Researcher: The site on this target is an exposed strand edge rich in valine, beside a patch where greasy side chains sit among polar and charged ones. A binder must satisfy the strand's backbone and also cover the grease. What are we working with?

Modeller: The target is the co-chaperonin GroES from Fletchervirus, possibly one domain of it. The binder is an 88-residue minibinder whose strand 1 pairs with target residues Val34 to Ser40, while its helix 2 lies across the neighbouring surface. Structures and binding effects alike are computed, never measured at the bench.

Researcher: Here are the two starting sequences.
Target: MDNFDVNSFKIVHPHDVLLEVAYPSEIKSESGIVVTVHPSLIDDRQTQGKVLQIGSEVKDIEIGDTVVFGKQHGIDLCKSDKVKYMLIRDESLMGILK
Starting binder: SLPYLEVDIEDPENAGLTSKKFREDLEKEMKKRFKKFGVKVKVFYKGGWKVRFMGFKSMDDVMKLRMDHAEEILKDALEVYEKVLARQ

This is the structural model for those sequences.
């Protein structure tokens, strides 16, 4: 069970960023109808997350920002039905959506 | 180029059901159901049914709607699709 408490988590590395990433994004009916939901994206190898915490030396990124990063980056901490929480280095972020 | 949120509906057992009437009925019902979010809604077929939510001011607004309401959106879209399908 995913019992992650964001308020109990504290970033240690000065360049880490804690993200909330939407997951999962689909359901399937008993008859086999599959429904998915996704935002407009530039490339299917990229994803987006909401910044929940930033390390002490992270610059130009604020809590609440939406950031874009490659799907292969970061470390998953835990998952729920709708979101996962992950840790990523600020240098691995590709951009901020304002 | 404008930000949007999009729902894909895949229904292989009814893949040929792409008439203009079906599309119009589906769009009418999707617009009704999703009026609560204050978004513009367009329905079209491209390798499956697409329900596109538009009129967002930024990608942040798109992501907020998705993060806050993804499960509701998925369930609502499925319910509307099944409702319109049952009329056939």

Researcher: The first variant is E6Q. Binder Glu6, in strand 1, pairs backbone to backbone with target His38 and packs against it. How would you categorise the substitution?

Modeller: Affinity-neutral, by prediction, so the incumbent stays. Gln6 keeps the backbone pairing but loses the packing on His38. The pairing doesn't depend on the side chain's charge, which probably explains the tolerance.

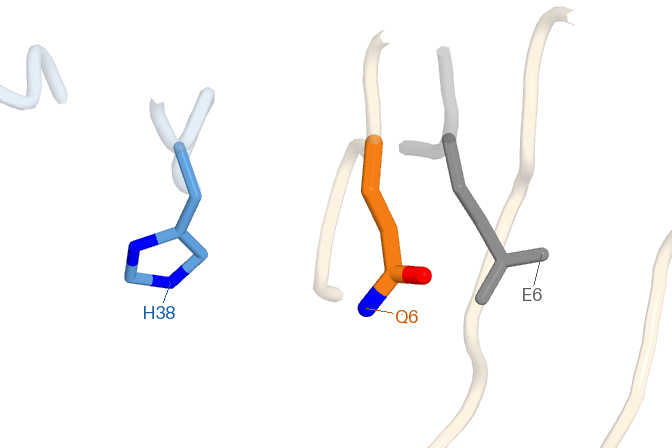
Close-up of E6Q beside the target's His38, with the old side chain gray, the new one orange and the target blue. The close-ups each come from a single predicted structure, whose polar contacts are dashed; the description keeps to bonds found in a majority of the models.

Researcher: Next, E10K, E13K and A77S together. Glu10 pairs through its backbone with target Val34; Glu13, in a loop, and Ala77, on helix 2, only graze Ser31 and Val35. Is this variant an improvement?

Modeller: No, it's predicted to be on par, and the incumbent stays. Lys10 keeps the pairing with Val34, and the other two new residues still make only glancing contact. These side chains probably carry little of the interface.

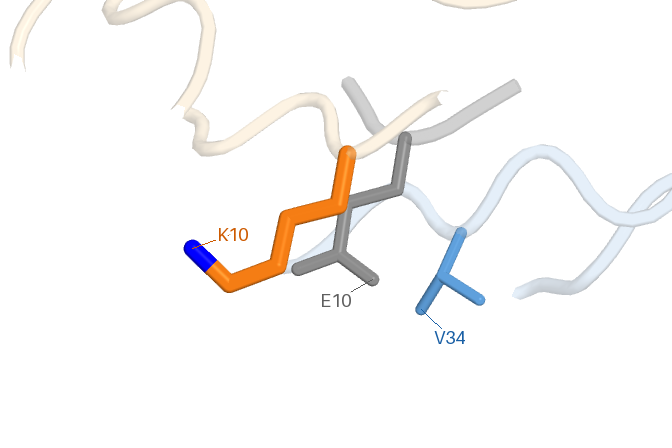
Close-up of E10K beside the target's Val34.

Researcher: Then D11W, M59I and M63Q. Asp11, just after the strand, packs on target Ile33. On helix 2, Met59 covers Ser40, Gln48 and Leu97, and Met63 covers Pro39. How does the variant compare?

Modeller: It probably matches the incumbent, which is kept. Trp11 still packs on Ile33, and its side chain hydrogen-bonds to the backbone of Ser31. Ile59 and Gln63 lose most of their predecessors' packing. Gains at 11 may offset losses on the helix, but the trio can't be separated.

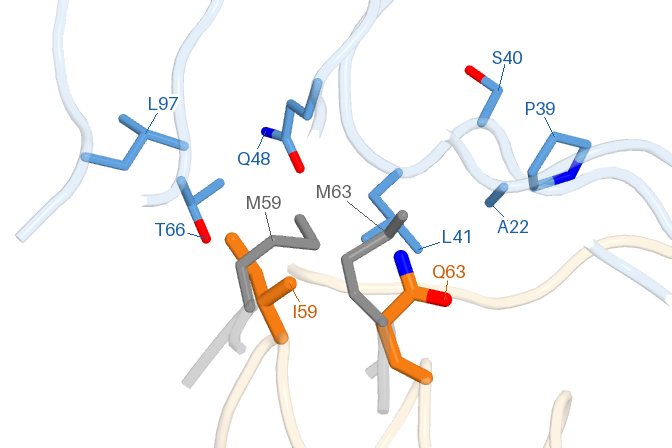
Close-up of M59I and M63Q, with target residues including Pro39, Ser40, Gln48 and Leu97.

Researcher: L78F is a single substitution. Leu78, on helix 2, packs on target Ile27, Ser29, Ile33 and Val35. Does the binder become less sticky?

Modeller: Yes, less sticky, by prediction, and the incumbent remains. The model settles on no reliable placement for this complex, so there are no new contacts to read. Phenylalanine is greasy too, so bulk or shape may be the difficulty, though nothing here shows it directly.

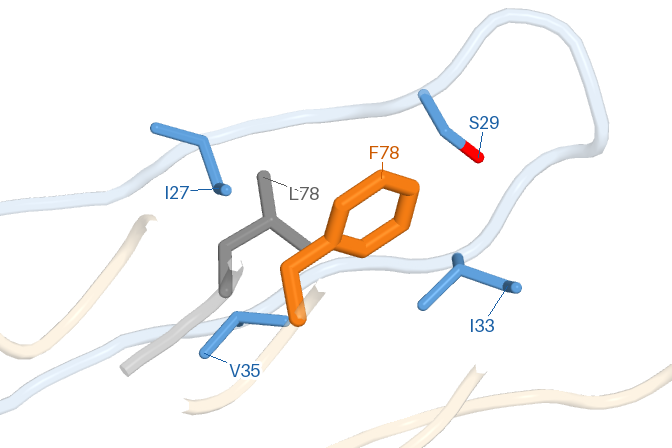
Close-up of L78F among the target's Ile27, Ser29, Ile33 and Val35.

Researcher: Back to position 6, with E6K. Glu6 pairs with and packs on His38. Does reversing its charge impair binding?

Modeller: No; predicted binding is left intact, and the incumbent is unchanged. Lys6 keeps both the pairing and the packing. As with Gln6, the backbone probably does the essential work.

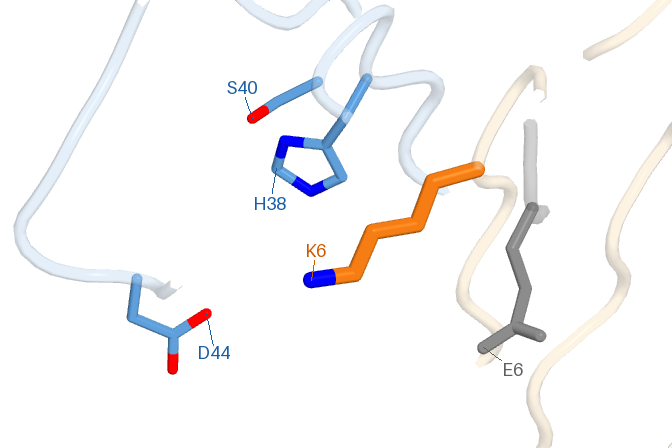
Close-up of E6K near the target's His38, Ser40 and Asp44.

Researcher: Now D60Q. Asp60, on helix 2, hydrogen-bonds to target Thr66. Does the substitution raise binding?

Modeller: It doesn't; predicted binding is flat, and the incumbent holds. Gln60 gives up the Thr66 bond and packs on Leu97 instead. One modest contact seems to replace another.

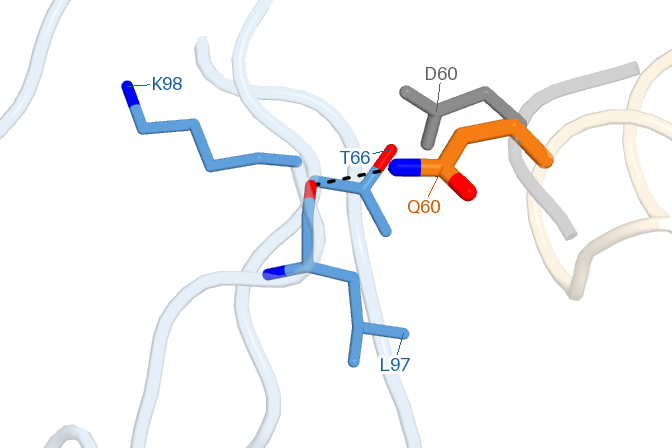
Close-up of D60Q near the target's Thr66, Leu97 and Lys98.

Researcher: L78I returns to the position that covers Ile27, Ser29, Ile33 and Val35. How do you categorise it?

Modeller: Affinity-reducing, by prediction, so Leu78 stays in the incumbent. Again the model gives no trustworthy placement, and the contacts can't explain the loss. Isoleucine is as greasy as leucine but branches differently, so shape may matter here as well as greasiness.

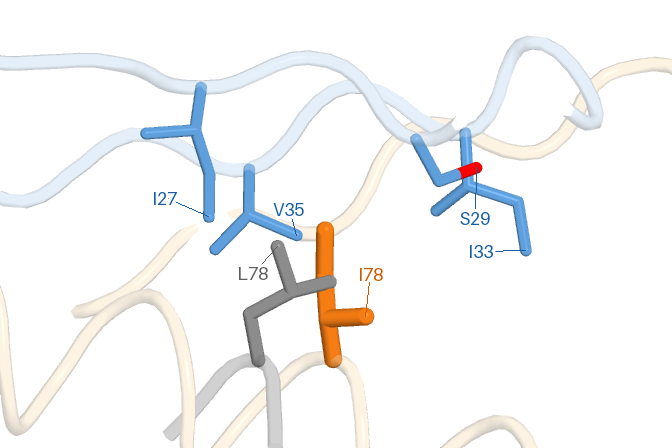
Close-up of L78I among the target's Ile27, Ser29, Ile33 and Val35.

Researcher: Three at once: L5Q, E13N and K75W. Leu5, in strand 1, packs on target Val37, His38 and Pro39. Glu13 grazes Ser31, and Lys75, on helix 2, grazes Ile27. Is this an improvement?

Modeller: No, it's predicted to be level, and the incumbent stays. The side chain of Gln5 hydrogen-bonds to Ser40 and to the backbone of His38, Asn13 bonds to the backbone of Ser31, and Trp75 packs on Ile27. Meanwhile Tyr4 loses its pairing with Ser40. New contacts may be paying for lost ones.

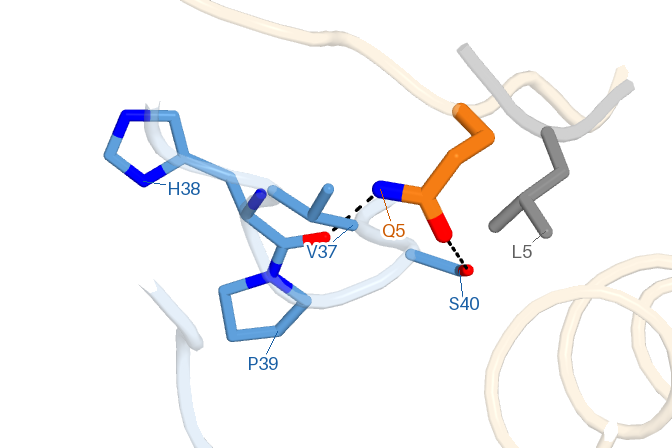
Close-up of L5Q beside the target's Val37, His38, Pro39 and Ser40.

Researcher: Another trio: Y4H, R66Y and L78Y. Tyr4 pairs with and packs on Ser40 in strand 1. On helix 2, Arg66 packs on target Ala22, and Leu78 covers its usual Ile27, Ser29, Ile33 and Val35. How does it compare?

Modeller: It probably outperforms the reference by a large margin, and it becomes the incumbent. His4 keeps the pairing and packing, and Tyr78 covers the same residues as Leu78. The biggest contact change is at Tyr66, which packs on Ser25, Val37, Pro39 and Lys82, and whose side chain hydrogen-bonds to Ser25 and to the backbone of Tyr23. An aromatic ring with a hydroxyl suits such a mixed surface, but the trio arrives together, so credit stays open.

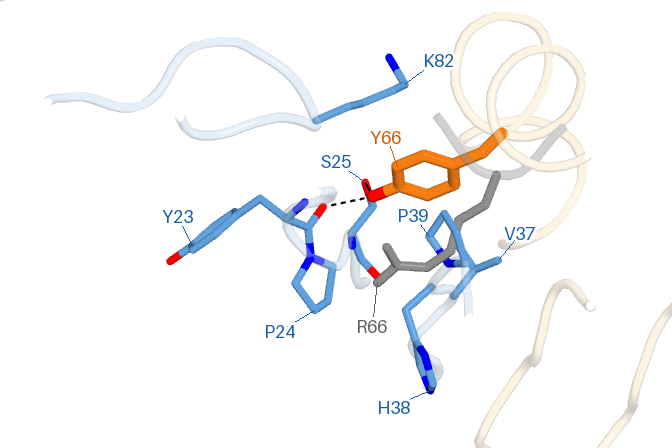
Close-up of R66Y among target residues including Tyr23, Ser25, Val37, Pro39 and Lys82.

Researcher: On this new incumbent, D60Q again. Asp60 now forms a salt bridge with target Lys50. Does the binder become less sticky?

Modeller: No, equally sticky, by prediction; Asp60 stays. Gln60 loses the salt bridge but hydrogen-bonds to Thr66. A polar side chain of either kind seems to find a partner here.

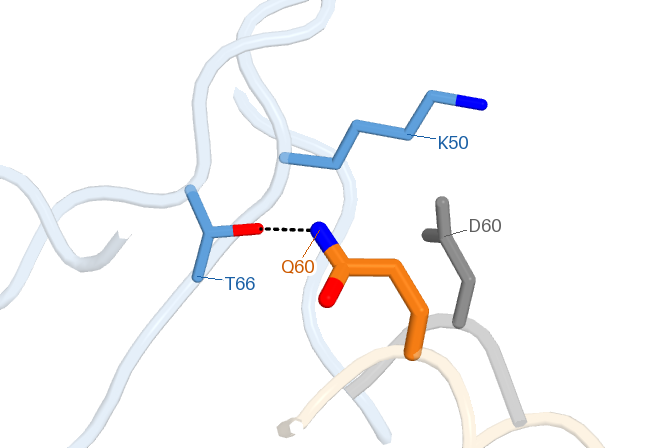
Close-up of D60Q beside the target's Lys50 and Thr66.

Researcher: E10D, K46L and L74I come next. Glu10 pairs with Val34, and Lys46, in a loop, has no steady target contact. Leu74, on helix 2, packs on Ser25, Glu26, Ile27, Val35, Thr36 and Val37. Is binding impaired?

Modeller: Yes, severely, by prediction, and the incumbent stands. Yet Asp10 keeps the pairing and Ile74 touches the same residues as Leu74, while Tyr66 loses its packing on Ser25. The contacts don't account for so large a drop, and no single substitution can be blamed.

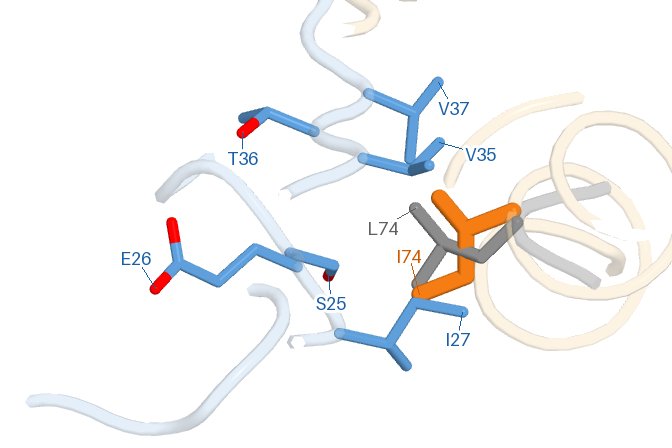
Close-up of L74I among target residues including Ser25, Ile27, Val35 and Val37.

Researcher: I9V trims one strand residue. Ile9 packs on target Val35. Does that raise binding?

Modeller: It doesn't; predicted binding is flat, and Ile9 remains. Val9 packs on Val35 just the same. Both are greasy and branched, so the swap is probably too mild to matter.

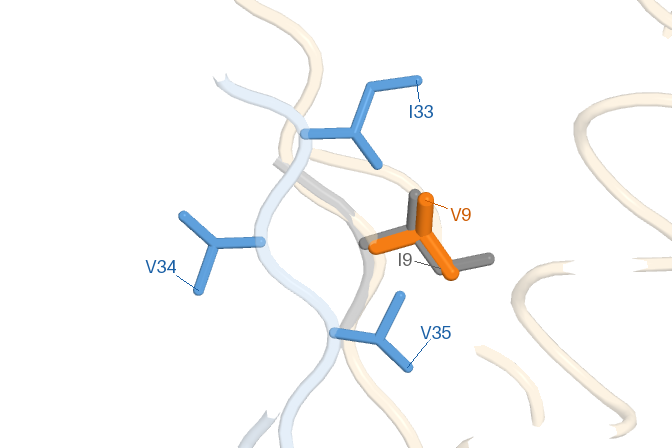
Close-up of I9V near the target's Ile33, Val34 and Val35.

Researcher: Now E10Q, Y66R and L74M. Glu10 pairs with Val34, Tyr66 packs and hydrogen-bonds around Ser25 and Lys82, and Leu74 covers the stretches from Ser25 to Ile27 and Val35 to Val37. Category?

Modeller: Strongly affinity-reducing, by prediction, and the incumbent is retained. Gln10 and Met74 keep their predecessors' contacts, but Arg66 is left with only Pro39. Losing the tyrosine's contacts is a plausible cause, though Met74 could contribute.

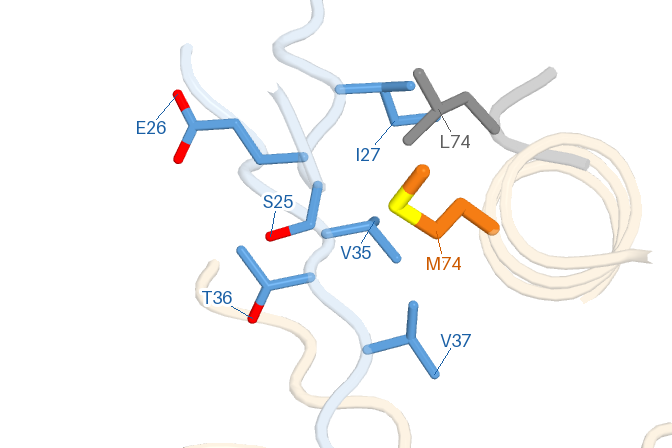
Close-up of L74M among target residues including Ser25, Ile27, Val35 and Val37.

Researcher: L2G, H4Y and D8E all fall near the start of the chain. Leu2, in the leading loop, grazes Ser40 and Leu41. His4 pairs with and packs on Ser40. Asp8 pairs with Thr36 and hydrogen-bonds to His38. Is the variant an improvement?

Modeller: No, it's predicted to be on par, so none of the three is carried forward. Gly2 still only grazes the target, and Glu8 keeps Asp8's contacts. Tyr4 adds packing on Leu41 and side-chain hydrogen bonds to Ser40 and the backbone of Ile42. Those extra contacts bring no visible net gain, and the contacts don't say why.

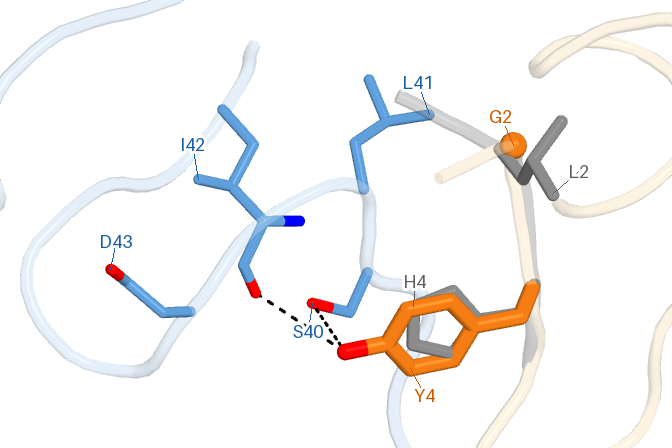
Close-up of H4Y and L2G near the target's Ser40, Leu41, Ile42 and Asp43.

Researcher: H4Y again, now with M67F and A70V. His4 pairs with Ser40; on helix 2, Met67 packs on Lys82 and Val83, and Ala70 on Lys82. How does it fare?

Modeller: It probably underperforms the reference, and by a wide margin; the incumbent stays. Tyr4 keeps the pairing and bonds to the backbone of Leu41, Phe67 adds packing on Glu20, and Val70 adds Val37. Tyr66, however, loses its contacts with Ser25. Bulkier side chains on the helix may be disturbing it, but the three changes can't be told apart.

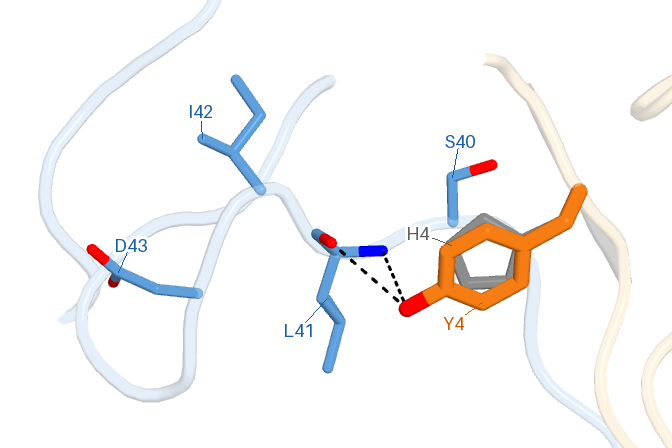
Close-up of H4Y near the target's Ser40, Leu41, Ile42 and Asp43.

Researcher: L2G on its own. Leu2 only grazes Ser40 and Leu41. Does the binder become less sticky?

Modeller: No, it becomes stickier, by prediction, and this variant is the new incumbent. Gly2 pairs backbone to backbone with Leu41, and His4 now packs on Leu41 too. Glycine's small size and flexibility probably let the chain settle closer.

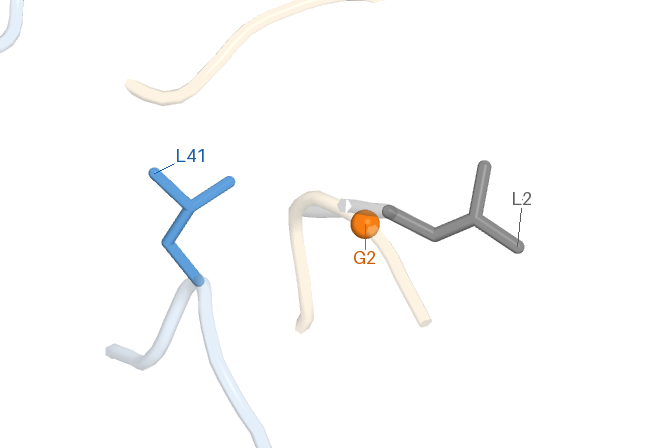
Close-up of L2G beside the target's Leu41.

Researcher: And M63I. Met63, on helix 2, packs on target Ala22 and Pro39. Is binding impaired?

Modeller: Yes, it's predicted to be impaired, and Met63 stays. Ile63 keeps Pro39 but loses Ala22, and Asp60 loses its salt bridge with Lys50. Isoleucine's shorter reach is a likely reason.

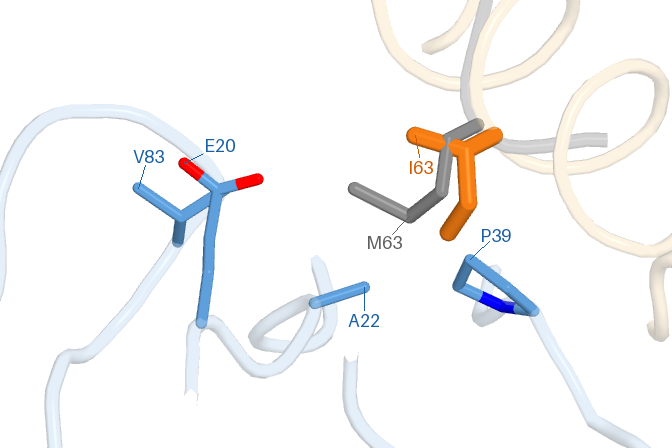
Close-up of M63I among the target's Glu20, Ala22, Pro39 and Val83.

Researcher: So which design finishes as the best?

Modeller: The L2G variant, carrying Gly2, His4, Tyr66 and Tyr78. It's predicted to bind far better than the starting design.
Final binder: SGPHLEVDIEDPENAGLTSKKFREDLEKEMKKRFKKFGVKVKVFYKGGWKVRFMGFKSMDDVMKLYMDHAEEILKDAYEVYEKVLARQ

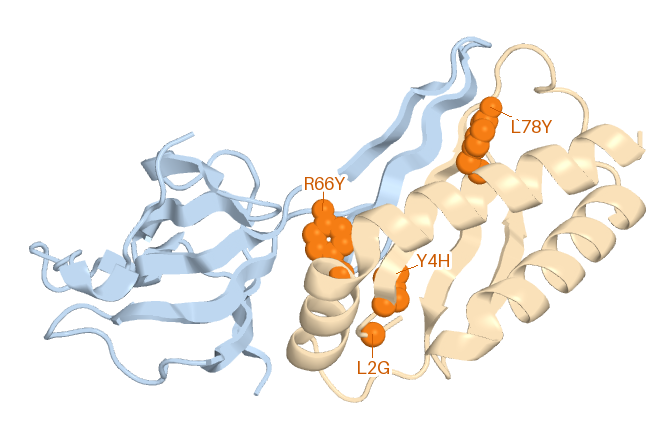
The whole final complex, with the target pale blue, the binder pale orange and the side chains that differ from the start as orange spheres.

Researcher: What does this target want from a binder?

Modeller: The predictions favor a strand that pairs with Val34 through Leu41. At position 6 the side chain is free to vary, since glutamate, glutamine and lysine score alike. Position 9 accepts isoleucine or valine. Position 2 favors glycine, the one gain isolated by a single substitution.

On helix 2, position 66 favors tyrosine, which can pack and hydrogen-bond at once; the evidence is strong but always comes with other changes. Position 78 needs a side chain that covers Ile27, Ile33 and Val35: leucine serves and tyrosine appears in the best design, whereas phenylalanine and isoleucine are each predicted to hurt in the starting background. Met63 is better kept than swapped for isoleucine, and position 60 takes aspartate or glutamine.

Be wary of changing Leu74, or of enlarging Met67 and Ala70. Variants that do so fall sharply in the predictions, though always in company, so that is caution rather than proof. And don't judge by contacts alone: some variants keep nearly all of them and still drop.